Interviewer: The target is a deoxyribodipyrimidine photo-lyase-related protein from Enterobacter.

Target sequence: MTELRLILGDQLNPHHSWFDACNPNVIYVMLELRAETAYVLHHAQKVIAIFAAMRAFASALKEKGHRVRYVRLSDGSNRGALEDNLNALVAHYGADRVIWQEPDEWRLDTQLQAWANAASVETACVSSEHFFTHP

Starting nanobody, numbered sequentially along the chain: QVKLQQSGGGLVQPGGSLRLSCAASESIPSRHILGWYRQAPGNQRELVATITSSGATWYADSVKGRFTISRDNAKNTVYLQMNNLEPGDTAVYYCNLLLIPSISNLTMYWGQGTQVTVSS

Predicted starting complex, target first:
Amino acid sequence: MTELRLILGDQLNPHHSWFDACNPNVIYVMLELRAETAYVLHHAQKVIAIFAAMRAFASALKEKGHRVRYVRLSDGSNRGALEDNLNALVAHYGADRVIWQEPDEWRLDTQLQAWANAASVETACVSSEHFFTHP
Amino acid sequence: QVKLQQSGGGLVQPGGSLRLSCAASESIPSRHILGWYRQAPGNQRELVATITSSGATWYADSVKGRFTISRDNAKNTVYLQMNNLEPGDTAVYYCNLLLIPSISNLTMYWGQGTQVTVSS
């Protein structure tokens, strides 16, 4: 059983329960998407800073032994849109399930729910755990 | 309105060290990225290093192993320790705060800039 876990650019929390232990059946997916940055075209420095933070997070997960698929904006495999990338990755890994953390935005939540309704694989949405206190 | 006050910088010989500081005027909301950018004459501003609220760091390849970003949350301050400086590090360095209430709603604040000059 292969499970894809999507990490969004505002969900870079190393203390999330997802990361407590390595699981060889889980692949964390991180995507640099043109569609998510389209509303701030003149703010290239914001986009660069977000991508730098995402890349650092992915590297830290890999160093801990987690499996991570990171799709860069410039990668030839990047389909541009969230749904197209998820569909391609499900096919590539033969994934049985896709899970994401609650988005903080209604637009993105609506987008993921619509994708899930059409998906041929099991889907789930879990807490982002933004409210959990960590010493 | 957050204000970023920078200090440090100056003239140093190749191989020398400098430490830059940047203090925020108020507590920073929990979801943010602090960073340092630099801009040499005739070049675009480039990202040098970032540190997230959880402490995760990123460095540009040109400074990796020589520069260290760190933060003191009690002082709302971010630091850039620059070791083994080279003439190519000469630039105006800018502290930056990126607030991330959500991925599509981003606010960016800049410090005033600090000149770093590396020459013999």

Designer: Every structure and binding outcome here is a computed prediction, not a measurement.

Interviewer: The first mutant changes the binder's serine 54 to methionine, leucine 98 to phenylalanine and threonine 107 to serine. Would you expect a looser hold?

Designer: Yes, far looser in the prediction, with no reliable docking. In the parent, Ser54 meets target Pro14, Leu98 meets target Ile50, and Thr107 has no lasting contact. The larger side chains may crowd the interface, but I can't single one out.

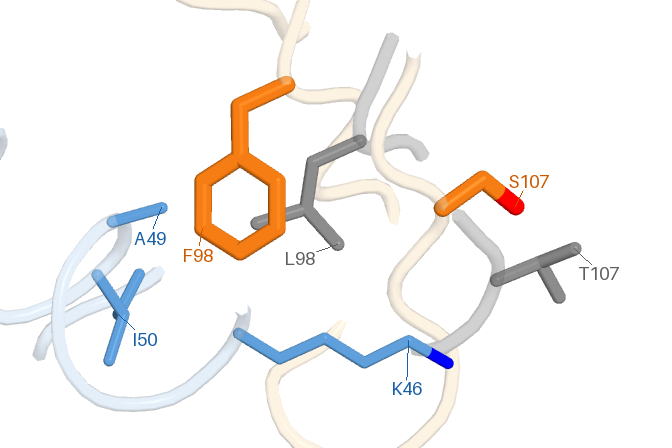
Leucine 98 to phenylalanine and threonine 107 to serine near target Lys46, Ala49 and Ile50, with old side chains gray, new ones orange and target residues blue. These views use one predicted model apiece and draw its polar contacts as dashes; only those that persist from model to model count as bonds in the text.

Interviewer: Do arginine 31 to asparagine, leucine 98 to tyrosine and serine 104 to tyrosine improve binding?

Designer: No, predicted binding is far worse, and the placement is uncertain. The parent's Arg31 forms a salt bridge with target Asp104, while its Ser104 hydrogen-bonds to target Glu105. Losing that charge or adding bulky rings could each be responsible.

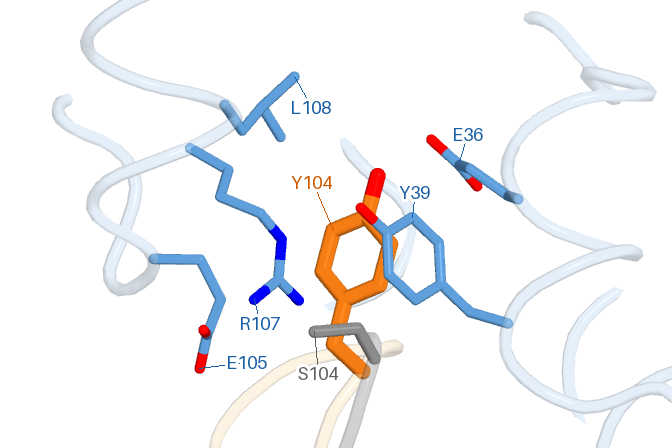
Serine 104 to tyrosine, with target Tyr39, Glu105 and Leu108.

Interviewer: Tighter or looser after isoleucine 103 to leucine?

Designer: Predicted tighter, so this becomes the parent. In CDR3, Leu103 still nestles against target Gly9 and Asp10 and keeps the backbone hydrogen bond to Asp10. Contacts with target Ile50 and Glu105 drop away, as does binder Ser102's bond to Glu105. Leucine's different branching may fit better, but the contacts don't explain the gain.

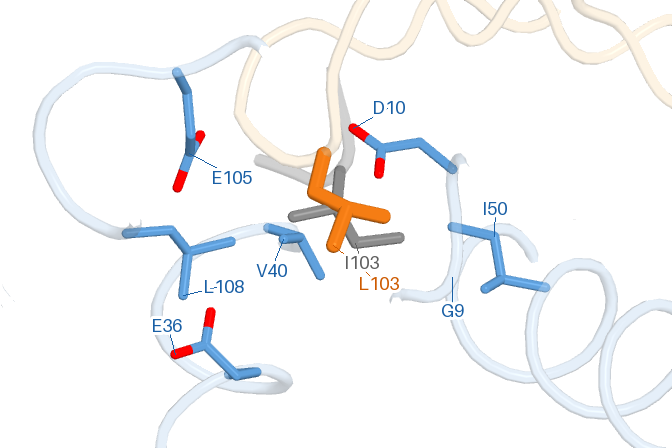
Isoleucine 103 to leucine, with target Gly9, Asp10, Ile50 and Glu105.

Interviewer: Would you expect leucine 106 to proline to loosen the hold?

Designer: Yes, it loosens in the model. The backbone bond to target Lys46 survives, but the side chain trades target Ile50 for Val40, and binder Ser104 loses a hydrogen bond to target Glu105. Proline probably lacks the reach for Ile50, and its rigid ring may strain the loop.

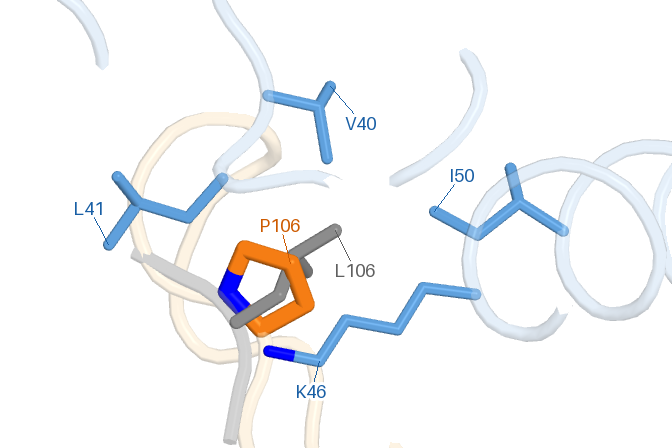
Leucine 106 to proline, with target Val40, Lys46 and Ile50.

Interviewer: Does leucine 103 to asparagine improve binding?

Designer: No, it is predicted to be far worse, with no dependable binding position. Asparagine is close to leucine in size and could offer the same backbone bond to target Asp10. That suggests the spot beside target Gly9 needs a nonpolar side chain.

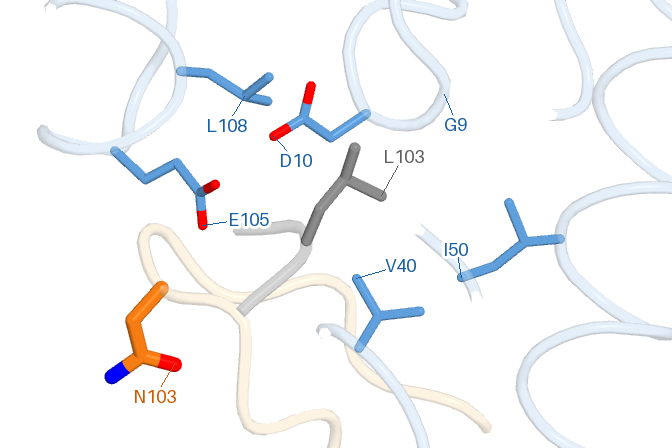
Leucine 103 to asparagine, overlaid on the parent's pose, with target Gly9, Asp10 and Ile50.

Interviewer: Tighter or looser after arginine 31 to isoleucine?

Designer: Far looser, by prediction, and the model can't settle on a complex. In the parent, this CDR1 arginine pairs with target Asp104 and lies against target His130. Isoleucine is shorter and uncharged, so this lone substitution points to the salt bridge as an anchor.

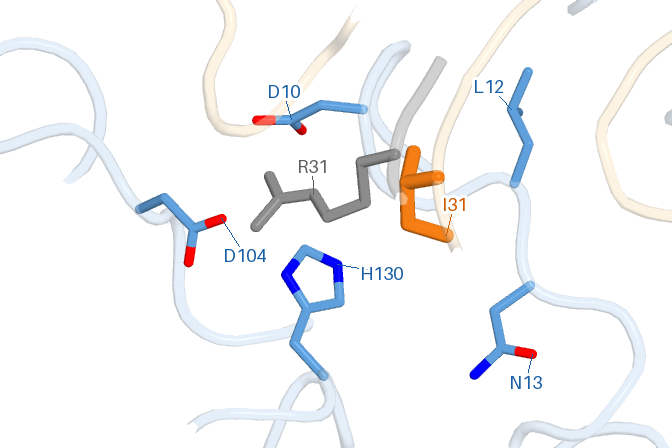
Arginine 31 to isoleucine, with target Asp10, Asp104 and His130.

Interviewer: Would you expect leucine 98 to proline, leucine 103 to isoleucine and serine 104 to phenylalanine to loosen the hold?

Designer: Yes, greatly, and the prediction gives no trustworthy arrangement. The starting design docks with Ile103, so the other substitutions are likelier causes. Proline could disrupt position 98, where leucine touches target Lys46 and Ile50, and phenylalanine lacks the serine hydroxyl that bonds to target Glu105.

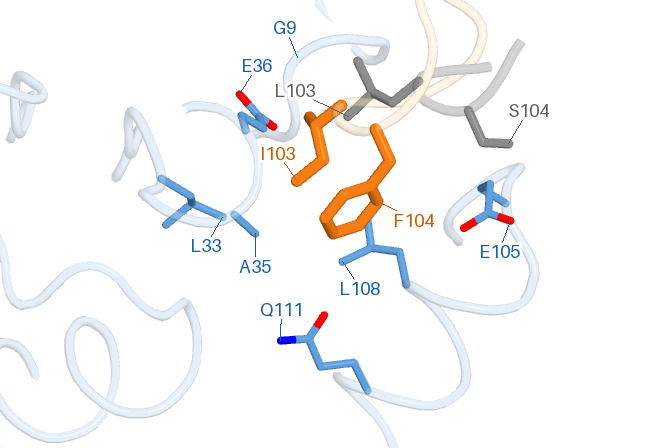
Leucine 103 to isoleucine and serine 104 to phenylalanine, with target Gly9, Glu36, Glu105 and Leu108.

Interviewer: Do alanine 56 to glutamate and leucine 106 to methionine improve binding?

Designer: Yes, predicted binding improves, and both carry forward. In CDR2, Glu56 rests against the target's Ala56, which the binder's alanine only grazes. Met106 keeps leucine's backbone bond to target Lys46 and its contacts with Lys46 and Ile50. Its flexible chain may fit that helix better, though either substitution could supply the gain.

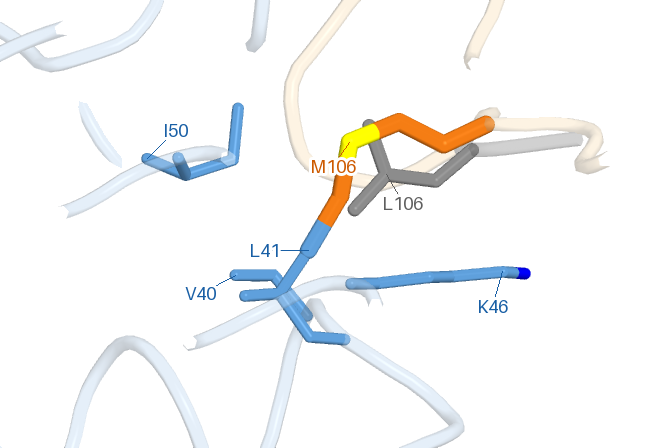
Leucine 106 to methionine, with target Val40, Leu41, Lys46 and Ile50.

Interviewer: Tighter or looser after leucine 103 to isoleucine and methionine 106 to leucine?

Designer: Looser, the model says. Ile103 adds a backbone bond to target Glu105, but Leu106 leaves target Ile50 for Leu41. Restoring these starting residues while keeping Glu56 supports Leu103 and Met106 as a pair, and shows that an extra hydrogen bond is no guarantee of improvement.

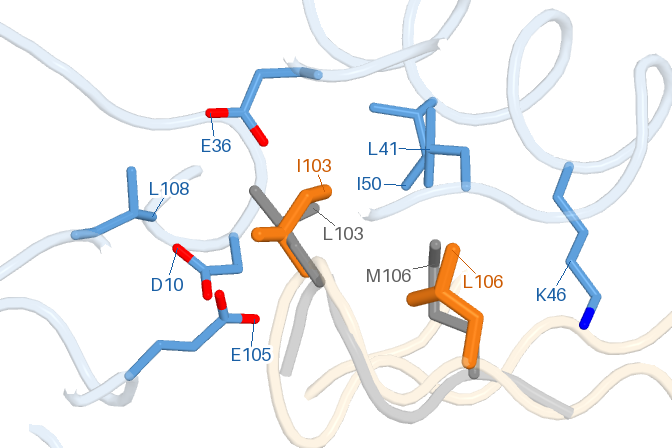
Leucine 103 to isoleucine and methionine 106 to leucine, with target Asp10, Leu41, Lys46, Ile50 and Glu105.

Interviewer: Would you expect arginine 31 to threonine, leucine 103 to phenylalanine and serine 104 to tryptophan to loosen the hold?

Designer: Yes, the predicted hold is far looser, with no convincing fit. Threonine can't replace the arginine's salt bridge to target Asp104, and large rings take over the positions that meet target Asp10 and Glu105. Any of these might upset docking.

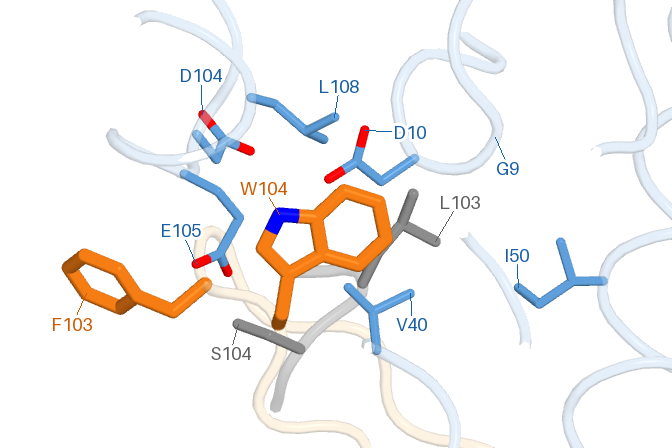
Leucine 103 to phenylalanine and serine 104 to tryptophan, overlaid on the parent's pose, with target Gly9, Asp10 and Glu105.

Interviewer: Do arginine 31 to lysine and leucine 103 to phenylalanine improve binding?

Designer: No, predicted binding is worse, although the mutant still docks. Lys31 preserves the salt bridge to target Asp104 and reaches target Asp10, but gives up target His130. Phe103 touches target Ile50 while losing Gly9 and Asp10, including the backbone bond. The positive charge may be what saves the pose, and either substitution could explain the decline.

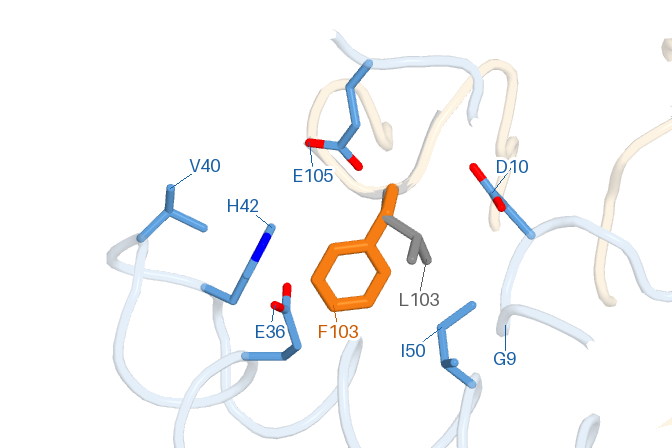
Leucine 103 to phenylalanine, with target Gly9, Asp10 and Ile50.

Interviewer: Tighter or looser after threonine 52 to leucine?

Designer: Tighter in the prediction, making this the new parent. Threonine reaches only target Ala53, whereas leucine also meets target Leu12, Ala56 and Phe57. Binder Glu56 gains contact with target Ala60, and binder Trp58 with target Arg55 and Ala56. Covering this largely hydrophobic patch seems to outweigh the contacts lost between binder Tyr37 and target Gln45, and between binder Leu98 and target Lys46.

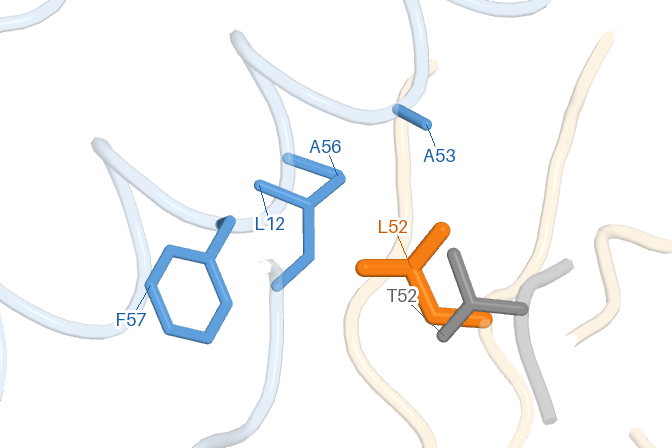
Threonine 52 to leucine, with target Leu12, Ala53, Ala56 and Phe57.

Interviewer: Would you expect glutamate 56 to alanine, leucine 99 to isoleucine and proline 101 to leucine to loosen the hold?

Designer: No, they are predicted to tighten it, and all are kept. Binder position 56 still meets target Ala56 but leaves Phe57 and Ala60, and binder Leu52 loses target Leu12. Position 99 stays clear of the target, and 101 only skims target Asp104, as before. Meanwhile, binder Ser102 and Ser104 gain hydrogen bonds to target Glu105. Removing proline may let CDR3 settle, or removing a charge from a nonpolar patch may help, but neither effect is isolated.

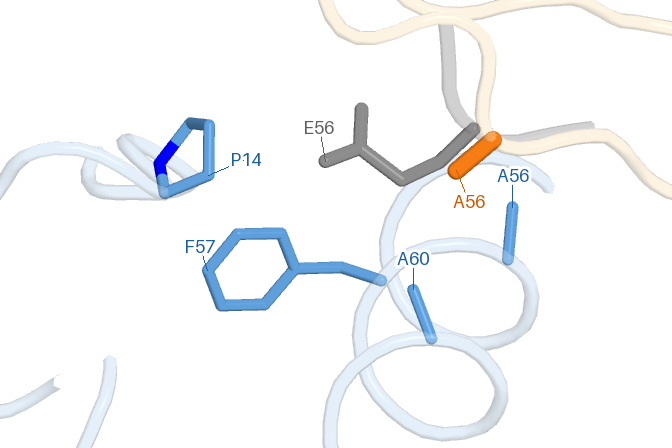
Glutamate 56 to alanine, with target Pro14, Ala56, Phe57 and Ala60.

Interviewer: Do threonine 50 to alanine, serine 104 to aspartate and asparagine 105 to isoleucine improve binding?

Designer: No, the prediction is roughly neutral, so the parent stays. Binder positions 50 and 105 have little contact either way. The new Asp104 touches target Tyr39 but puts a negative charge beside target Glu105, which loses its hydrogen bonds to binder positions 102 and 104. New contacts, binder Ile33 with target Ala49 and binder Tyr37 with target Gln45, may compensate.

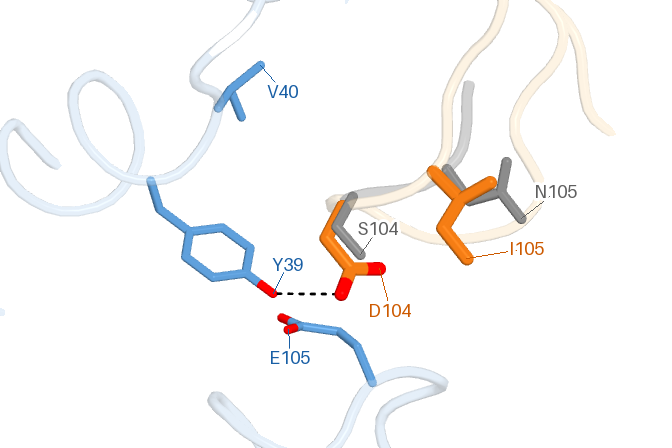
Serine 104 to aspartate and asparagine 105 to isoleucine, with target Tyr39, Val40 and Glu105.

Interviewer: Tighter or looser after threonine 50 to tryptophan?

Designer: Far looser, as modelled. Threonine only brushes target Ala52 and Ala53, while tryptophan presses against both and against target Ala56. But binder Ile33 loses target Ile50, binder Leu47 loses target Ile48, and binder Leu52 loses target Ala56. The big ring probably wedges its neighbors off the helix.

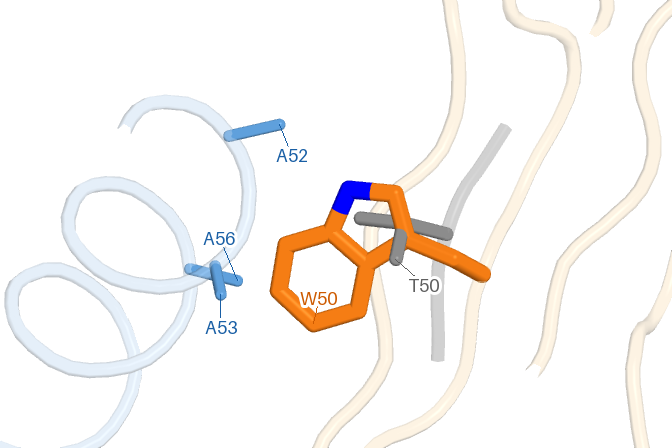
Threonine 50 to tryptophan, with target Ala52, Ala53 and Ala56.

Interviewer: Which design comes out best overall?

Designer: The standing parent, which differs from the start by Leu52, Ile99, Leu101, Leu103 and Met106. It is predicted to bind far better, with a confidently modelled interface.

Its sequence is: QVKLQQSGGGLVQPGGSLRLSCAASESIPSRHILGWYRQAPGNQRELVATILSSGATWYADSVKGRFTISRDNAKNTVYLQMNNLEPGDTAVYYCNLLIILSLSNMTMYWGQGTQVTVSS

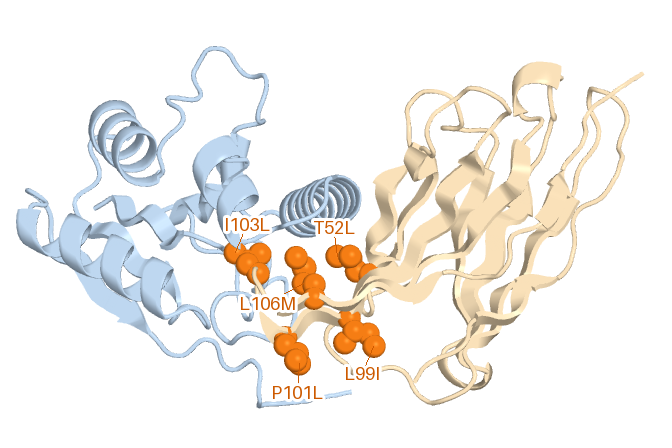
The whole final complex, with the target pale blue, the binder pale orange and side chains that differ from the start as orange spheres.

Interviewer: What does this target want from a binder?

Designer: The predictions favor hydrophobic cover along the target's helical face from Gln45 to Phe57. The binder's Ile33, Leu47, Trp58, Leu98, Met108 and Trp110 supply much of it, with leucine at 52 reaching target Phe57 and methionine at 106 spanning target Lys46 and Ile50.

Beside the target's acidic loops, they favor a long, positive side chain at binder position 31, with arginine meeting target Asp104 and His130. Leucine does best at 103, against target Gly9 and Asp10. Serines at 102 and 104 suit target Glu105, although aspartate at 104 is tolerated alongside other changes.

The predictions argue against losing the charge at binder position 31, or placing asparagine at 103, proline at 106 or tryptophan at 50. Aromatic rings at 98, 103 and 104 also look risky, though each appears only in combination with other substitutions.